Designing an antibody Fv against ribosomal protein L29

The target is 50S ribosomal protein L29 from Nitrosopumilus sp.

Target sequence: MNKDNYNGILGQLKAIREKMKKQLEEHFQELSANPTPKRRQKLDLKVALIREALADNYKMIEKEKNKHDNE

Starting Fv, numbered sequentially along each chain (H: heavy, L: light; target residues have no prefix): VH: EVQLVQSGAEVKKPGESLKISCKGSGYDFTYSYIGWVRQMPGKGLEWMGFIYPYTGSTNYAPSFQGQVTISADKSISTAYLQWSSLKASDTAMYYCARMGPKSYGFTYASWGQGTLVTVSS VL: DIQMTQSPSSLSASVGDRVTITCRASQSVDDLLAWYQQKPGKAPKLLIYAASRLQSGVPSRFSGSGSGTDFTLTISSLQPEDFATYYCQQDIIGTLTFGQGTKVEIK

Predicted structure:
Amino acid sequence: MNKDNYNGILGQLKAIREKMKKQLEEHFQELSANPTPKRRQKLDLKVALIREALADNYKMIEKEKNKHDNE
Amino acid sequence: EVQLVQSGAEVKKPGESLKISCKGSGYDFTYSYIGWVRQMPGKGLEWMGFIYPYTGSTNYAPSFQGQVTISADKSISTAYLQWSSLKASDTAMYYCARMGPKSYGFTYASWGQGTLVTVSS
Amino acid sequence: DIQMTQSPSSLSASVGDRVTITCRASQSVDDLLAWYQQKPGKAPKLLIYAASRLQSGVPSRFSGSGSGTDFTLTISSLQPEDFATYYCQQDIIGTLTFGQGTKVEIK
Repeated sequence: MNKDNYNGILGQLKAIREKMKKQLEEHFQELSANPTPKRRQKLDLKVALIREALADNYKMIEKEKNKHDNE
Repeated sequence: EVQLVQSGAEVKKPGESLKISCKGSGYDFTYSYIGWVRQMPGKGLEWMGFIYPYTGSTNYAPSFQGQVTISADKSISTAYLQWSSLKASDTAMYYCARMGPKSYGFTYASWGQGTLVTVSS
Repeated sequence: DIQMTQSPSSLSASVGDRVTITCRASQSVDDLLAWYQQKPGKAPKLLIYAASRLQSGVPSRFSGSGSGTDFTLTISSLQPEDFATYYCQQDIIGTLTFGQGTKVEIK
């Protein structure tokens, strides 16, 4: 658990990030098990969407930190 | 196995339009991000942006937003980089690249051979 | 945007030398950092991803380390074919910025 809980928003964003990383690891494990071509295609899409959401999460955490540093 | 083959070198004049291509094979083009990278003569690598062909969703570096258009045609496994009006400062090598290893980041594992674009008066 | 600063800008070394190149990010990128090699007239080639993971087909003399803001690429025993320019890239936050490059020349 992150002990830097300055407000609930930053803590929630960090928790969401860890959940997304865990989802990606699960998909990576399934991909390494040589799934069918159709299952691979579906997994590739899921990974792409989660990676985009993860990138947005990193941006949101940075933005939230900058607000608190300035205040 | 994975191959990204780019269109040939271009010699253009300022103000002309241009569309260069990057054809992917050996993987599922539709569900893999394709990025574009510029390298001006004697300079380093500059990330321009990427596209996710399935959705057509694009993301651009701020300095390239509105300066180029990234697009894809899934039916022929081809990504494009396009200018409506070239400038001499667009003279550079342009690479396409496919995202590769299973990791959290947008890492480029496979690269095209590059397309040299020369824009001169 | 995150600035990626490489050091040194260039270096000369002999075959067999241990070569170290550093990359510093202006803010934390966790371990989401890649290293690329580019030889003159050729496309870049991925060497290292996730700061320390070796890409398939890359010789084991290449290694990466670091997290947060400070990263290192090491060539344990420089070979003639390692004459190239090396780039780091942060690959998660906003503009996927490359470092300015480090040119490695063989004496």

Every structure and binding outcome here comes from prediction, and none has been measured.

1. What does L:I93->L do in CDR-L3? Predicted binding is reduced. The isoleucine rests against Y58, and with leucine the model cannot place the antibody confidently. Both side chains are hydrophobic and equal in size, so shape may matter, though the contacts do not show how. The starting design remains the parent.

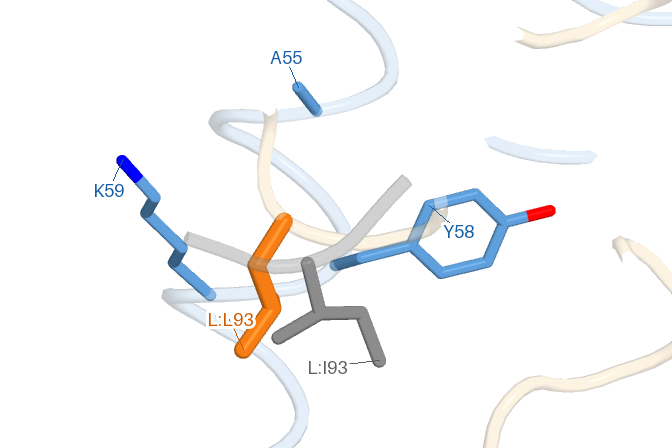
L:I93->L near A55, Y58 and K59, with the old side chain gray, the new one orange and target residues blue. These views use one predicted model apiece and draw its polar contacts as dashes; only those that persist from model to model count as bonds in the text.

2. How does H:Y33->T fare in CDR-H1? Predicted affinity falls sharply. The tyrosine lies against A48 and E52, hydrogen bonding to the backbone of A48 and to E52. Threonine keeps a hydroxyl but probably cannot reach as far, and no reliable pose emerges.

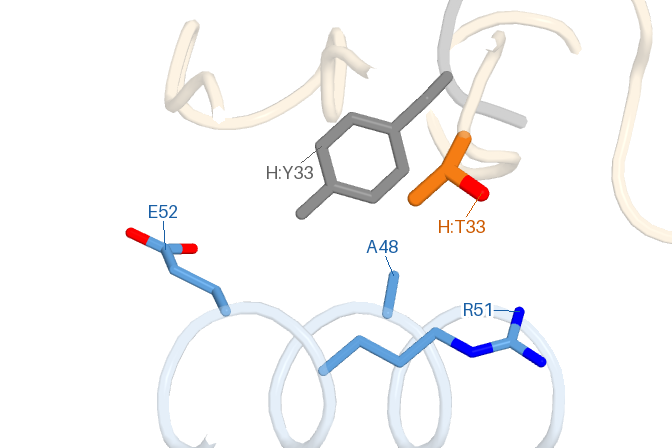
H:Y33->T with A48, R51 and E52.

3. What follows from H:Y31->N/H:G105->D, in CDR-H1 and CDR-H3? The candidate is far less likely to bind, by the model, and its placement is uncertain. In the parent, H:Y31 covers Q41, D44 and L45, while the backbone of H:G105 hydrogen bonds to R51. Losing the ring could be costly, as could crowding that backbone with a side chain, but the two effects cannot be separated.

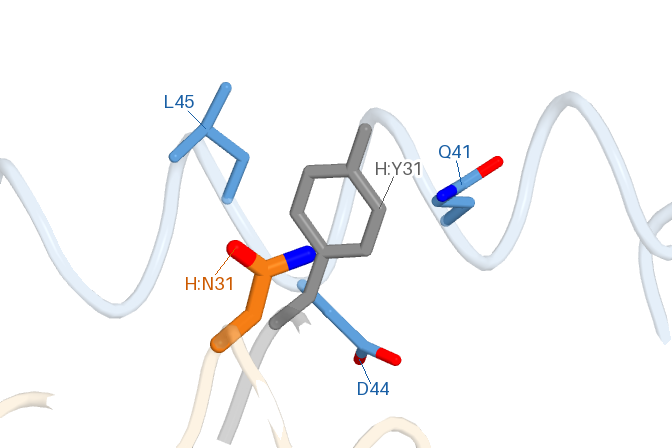
H:Y31->N with Q41, D44 and L45.

4. What about H:G105->N/L:D30->G, which spans both chains? Predicted binding is greatly reduced, with no dependable pose. L:D30, in CDR-L1, forms a salt bridge with K21 and both touches and hydrogen bonds to Y58, work that glycine has no side chain to do. Both replacements of H:G105 are consistent with a need for glycine beside R51, although neither comes alone.

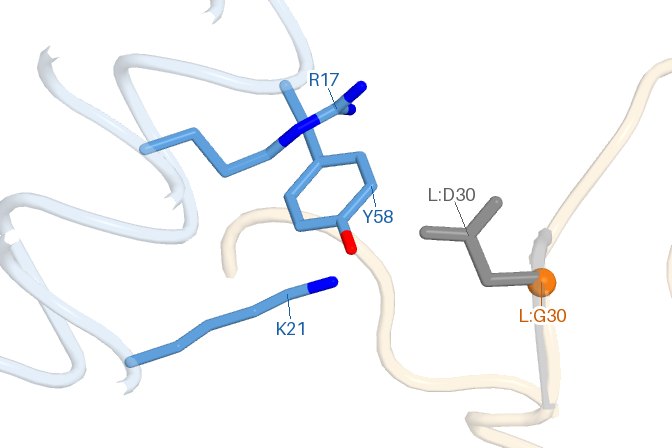
L:D30->G with R17, K21 and Y58, the candidate overlaid on the parent's pose.

5. Where does H:Y33->N/H:Y104->A lead? To a steep fall in predicted affinity, and no settled pose. H:Y104, in CDR-H3, nestles among K21, L24, F28 and L54, and hydrogen bonds to E25 and, through its backbone, to R51. Alanine would leave most of that space empty. The H:Y33 ring goes too, so either loss might suffice.

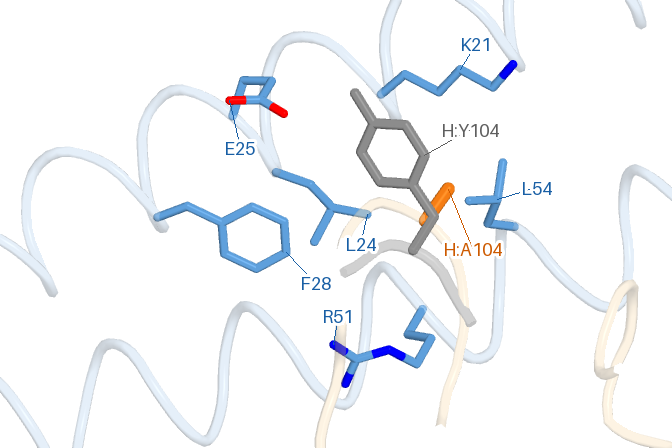
H:Y104->A with K21, L24, E25, F28, R51 and L54, the candidate overlaid on the parent's pose.

6. What happens with H:G100->H in CDR-H3? Predicted binding is improved. The glycine has no lasting contact with the target, whereas the histidine's backbone hydrogen bonds to R51, and the equivalent bond from H:Y104 disappears. Elsewhere, H:K102 gains a hydrogen bond to S32, and salt bridges form from L:D31 to K21 and from L:R53 to E25. Since the new side chain makes none of these, it may act by settling the loop into a better position. This candidate becomes the parent.

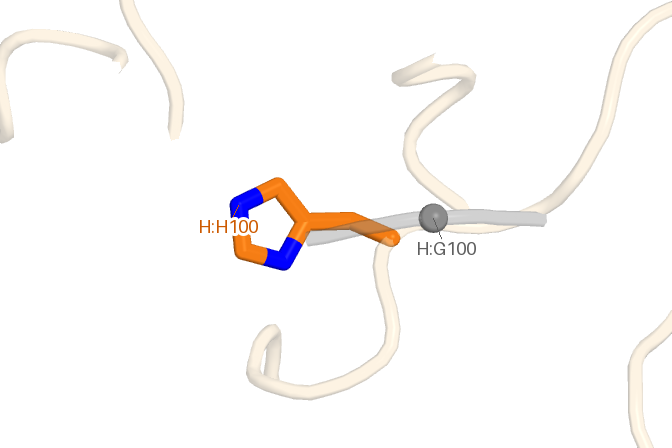
H:G100->H, with no target residue near enough to be drawn.

7. What is the effect of H:D28->S/H:P101->K, in CDR-H1 and CDR-H3? By the model, binding becomes much less likely, and the pose is unresolved. In the parent, H:D28 hydrogen bonds to Q41, and H:P101 just grazes F28, L31, V47 and R51. Lysine would trade proline's rigidity for a positive charge near hydrophobic residues and an arginine. That seems a poor match, though the shorter serine may also contribute.

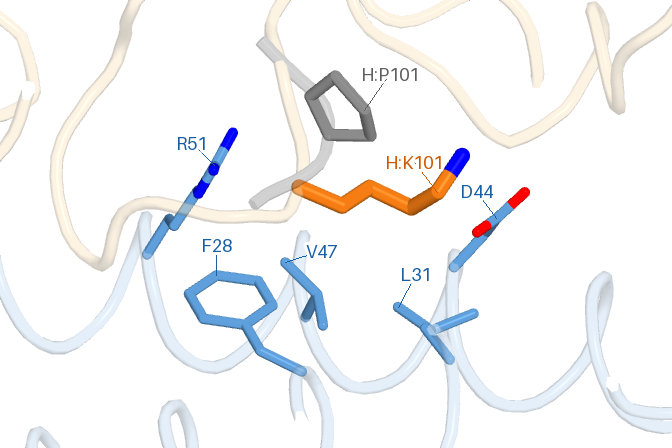
H:P101->K with F28, L31, D44, V47 and R51.

8. How does the model respond to H:D28->A/H:Y52->I? Predicted affinity drops a long way, and no pose is convincing. Alanine cannot make the side-chain hydrogen bond to Q41. H:Y52, in CDR-H2, lies over L45 and A48, which a broad ring may cover better than a branched isoleucine does. Either mutation could be responsible.

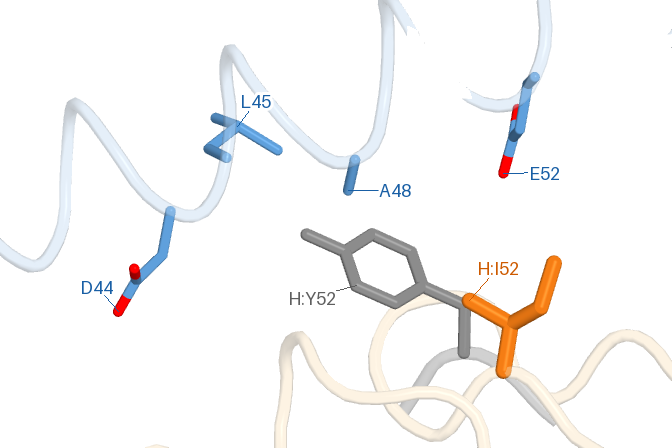
H:Y52->I with D44, L45, A48 and E52.

9. What comes of H:Y33->M/L:Q27->T? Predicted binding is much reduced, without a trustworthy pose. L:Q27, in CDR-L1, only brushes E62, while H:Y33 sits against A48 and E52 and hydrogen bonds to the latter. Methionine offers hydrophobic bulk but no hydroxyl. Given candidate 2, the tyrosine is the likelier loss, though this pair cannot prove it.

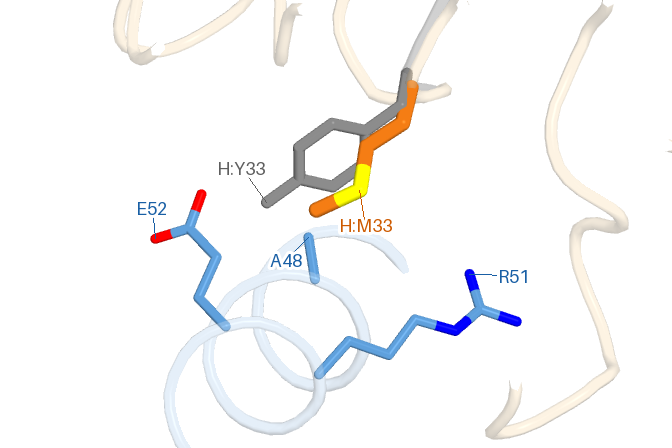
H:Y33->M with A48, R51 and E52.

10. And H:Y31->F/H:Y33->D, both in CDR-H1? This candidate is also far less likely to bind, by the model, which finds no clear placement. Phenylalanine preserves the ring that meets Q41 and L45 in the parent. Aspartate removes the other ring and would put a negative charge near E52. That looks the harsher change, but the mild one is not tested alone.

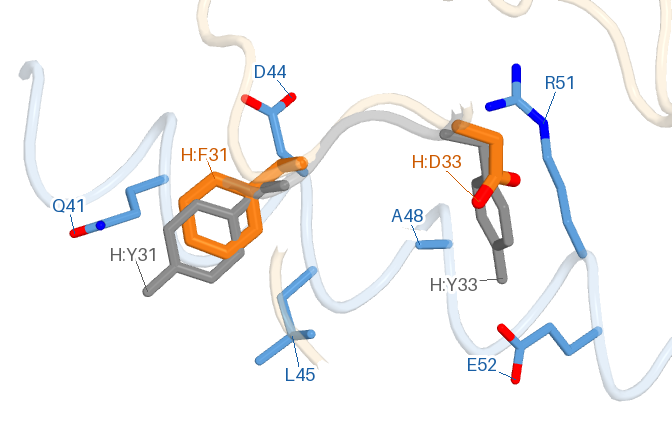
H:Y31->F/H:Y33->D with Q41, D44, L45, A48, R51 and E52.

11. What do the two aspartates of H:S103->D/L:I92->D do? Predicted affinity falls heavily, and the pose becomes uncertain. H:S103, in CDR-H3, hydrogen bonds to R51 through its backbone, so an acidic side chain there is not assured of a salt bridge. L:I92, in CDR-L3, leans on L54, A55 and Y58, a largely nonpolar patch where burying a charge would probably be costly. Their separate effects are unknown.

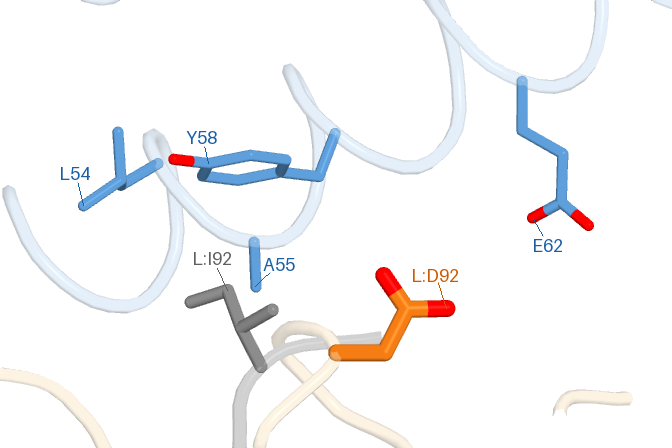
L:I92->D with L54, A55, Y58 and E62, the candidate overlaid on the parent's pose.

12. How does H:Y104->R perform on its own? Predicted binding is sharply reduced. The parent's tyrosine fits against K21, L24 and F28 and hydrogen bonds to E25. Arginine could in principle pair with E25, yet no credible pose results. The site appears to prefer a neutral ring, and nearby K21 may repel a positive charge.

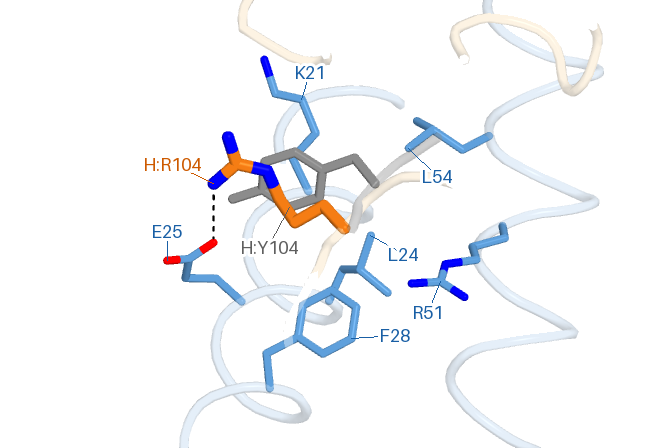
H:Y104->R with K21, L24, E25, F28, R51 and L54.

13. What does H:S57->K/H:N59->H change in CDR-H2? Predicted affinity rises. Neither original residue touches the target consistently. Now H:H59 hydrogen bonds to E52, and H:K57 makes glancing contact with it. A hydrogen-bond donor and a positive charge both suit a glutamate, and no existing contact is given up, though the gain belongs to the pair. Both mutations are carried forward in the new parent.

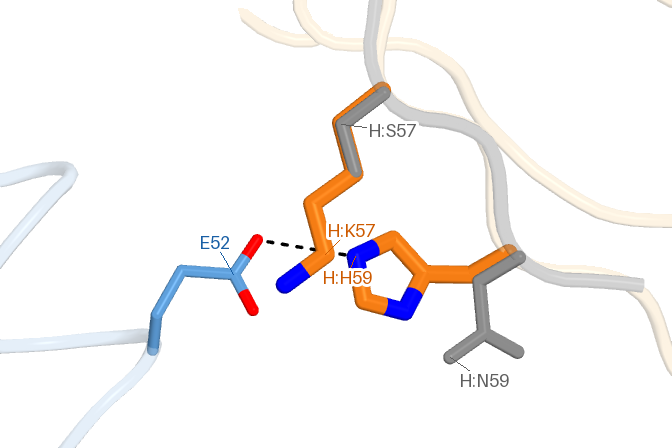
H:S57->K/H:N59->H with E52.

14. What results from H:S103->M/H:F106->W in CDR-H3? The model rates binding much less likely. Locally little changes: methionine keeps the backbone hydrogen bond to R51, and tryptophan lies against R51 and A55 as phenylalanine does. Farther off, the hydrogen bonds from H:D28 to Q41 and from H:H59 to E52 vanish, as does the contact of L:I92 with L54, while H:K57 gains a salt bridge to E52. The added bulk may shift the antibody without engaging any new residue.

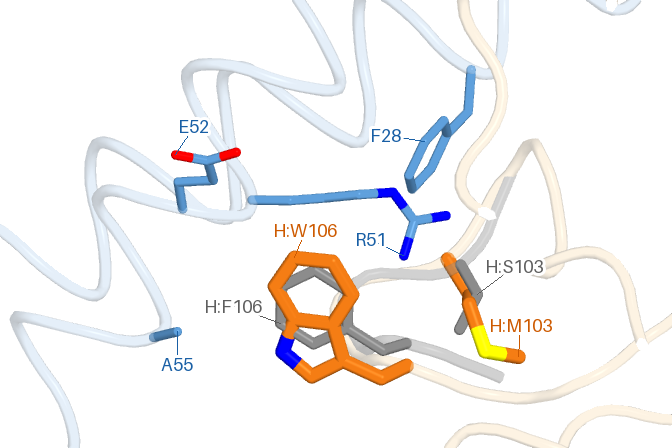
H:S103->M/H:F106->W with F28, R51, E52 and A55.

15. Where does H:Y52->R take the design? Predicted affinity falls steeply. Arginine forms a salt bridge with E52 but abandons L45 and A48. H:Y54 also loses L45, and H:D28 and H:H59 lose their hydrogen bonds. Extra contacts from H:Y31 to D44 and from H:Y104 to E25 and L54 do not compensate. Covering the hydrophobic patch seems to matter more than adding a charge pair.

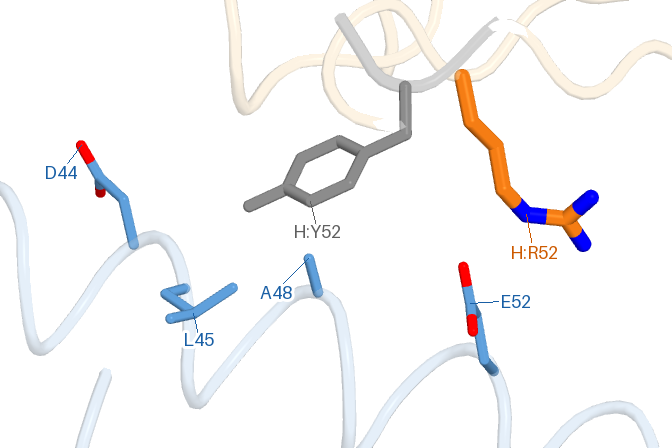
H:Y52->R with D44, L45, A48 and E52.

16. What about L:I92->V/L:I93->Q in CDR-L3? The candidate is more likely to bind, by the model. The smaller valine keeps Y58 but lets go of L54 and A55, while glutamine keeps Y58 and extends to K59. H:Y31 picks up D44 and H:Y104 lies closer against E25, though H:Y33 no longer presses on E52. A long polar side chain may suit the edge beside K59 better than the leucine of candidate 1, but the valine could share the credit. This becomes the parent.

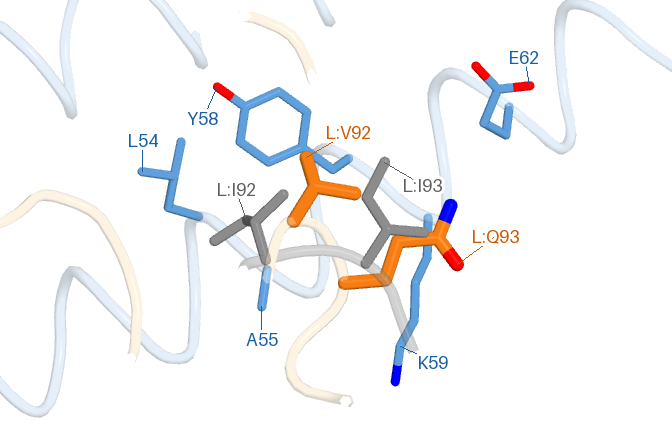
L:I92->V/L:I93->Q with L54, A55, Y58, K59 and E62.

17. How does H:Y104->K/L:D31->N turn out? Predicted binding is greatly reduced. Lysine still touches L24 and F28 but loses K21 and E25, including the hydrogen bond. In CDR-L1, the neutral asparagine gives up the salt bridge to K21. The L:R53 bridge to E25 and the L:Q27 contact with E62 also go, and relief of the like-charge approach between L:D30 and E18 does not make up for them. Both mutations remove contacts, so neither can be singled out.

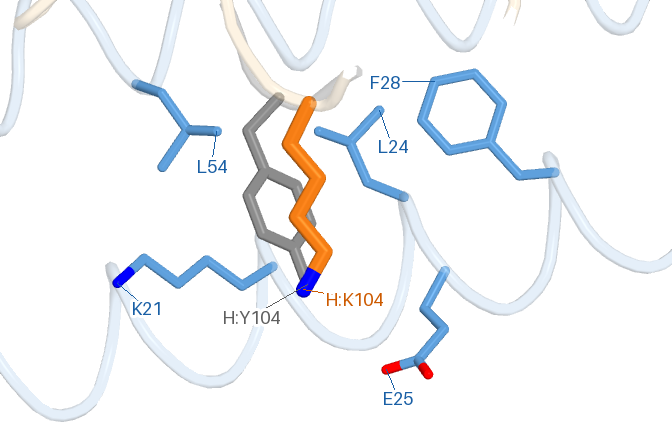
H:Y104->K with K21, L24, E25, F28 and L54.

18. What does H:Y31->D do in CDR-H1? Predicted affinity falls. The tyrosine rests on Q41 and D44, whereas aspartate loses Q41 and sets its negative charge beside D44. H:Y33 regains its close contact with E52 and H:K57 forms a salt bridge there, but the smaller surface and likely repulsion appear to outweigh these gains. The parent stays.

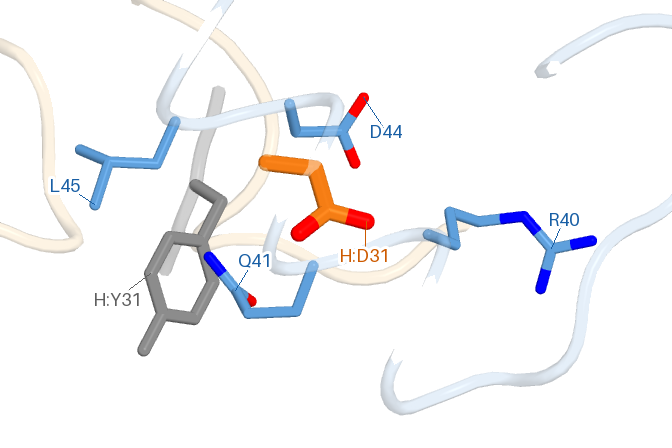
H:Y31->D with R40, Q41, D44 and L45.

The best design is candidate 16, which carries H:S57->K/H:N59->H/H:G100->H/L:I92->V/L:I93->Q. Its predicted binding is greatly improved over the start, and the model is confident of its interface.

Final sequence: VH: EVQLVQSGAEVKKPGESLKISCKGSGYDFTYSYIGWVRQMPGKGLEWMGFIYPYTGKTHYAPSFQGQVTISADKSISTAYLQWSSLKASDTAMYYCARMHPKSYGFTYASWGQGTLVTVSS VL: DIQMTQSPSSLSASVGDRVTITCRASQSVDDLLAWYQQKPGKAPKLLIYAASRLQSGVPSRFSGSGSGTDFTLTISSLQPEDFATYYCQQDVQGTLTFGQGTKVEIK

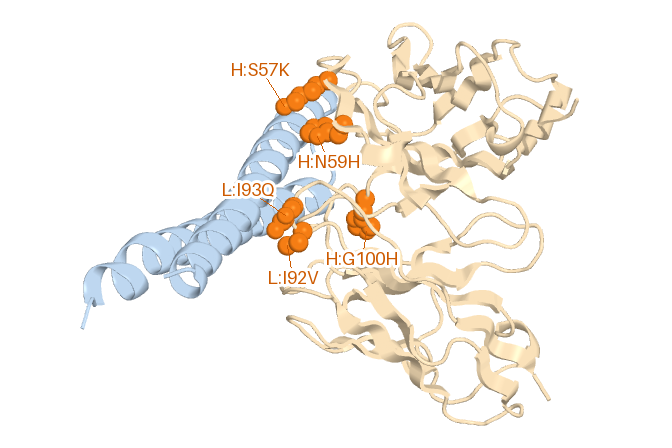
The whole final complex, with the target pale blue, the antibody pale orange and side chains that differ from the start as orange spheres.

On this helical target, the predictions favor aromatic side chains at the core of the interface. H:Y104 sets its ring among K21, L24 and F28 and hydrogen bonds to E25. H:Y33 covers A48 and bonds to E52, H:Y52 and H:Y54 shield L45, and H:Y31 meets Q41 and D44. Every candidate that replaces H:Y31, H:Y33, H:Y52 or H:Y104 has lower predicted affinity, although many carry a second mutation.

R51 is held by the CDR-H3 backbone at H:H100, H:S103 and H:G105, with H:F106 alongside. The model favors histidine over glycine at H:100 and, less certainly, small residues at H:103 and H:105. Nearby, H:K102 lies along F28 and L31 and bonds to S32.

Around this core, the predictions favor complementary polar groups: L:D30 and L:D31 for K21, L:R53 for E25, and H:H59 with H:K57 near E52. Y58 is enclosed by L:D30, L:L32, L:V92 and L:Q93, with a small hydrophobic residue at L:92 and a polar one at L:93 favored as a pair.

The changes to avoid, by the model, are trading an interface tyrosine for a small or charged residue, even to gain a salt bridge, placing acids near D44, E52 or the patch around L54 and A55, and enlarging H:103 and H:106 together.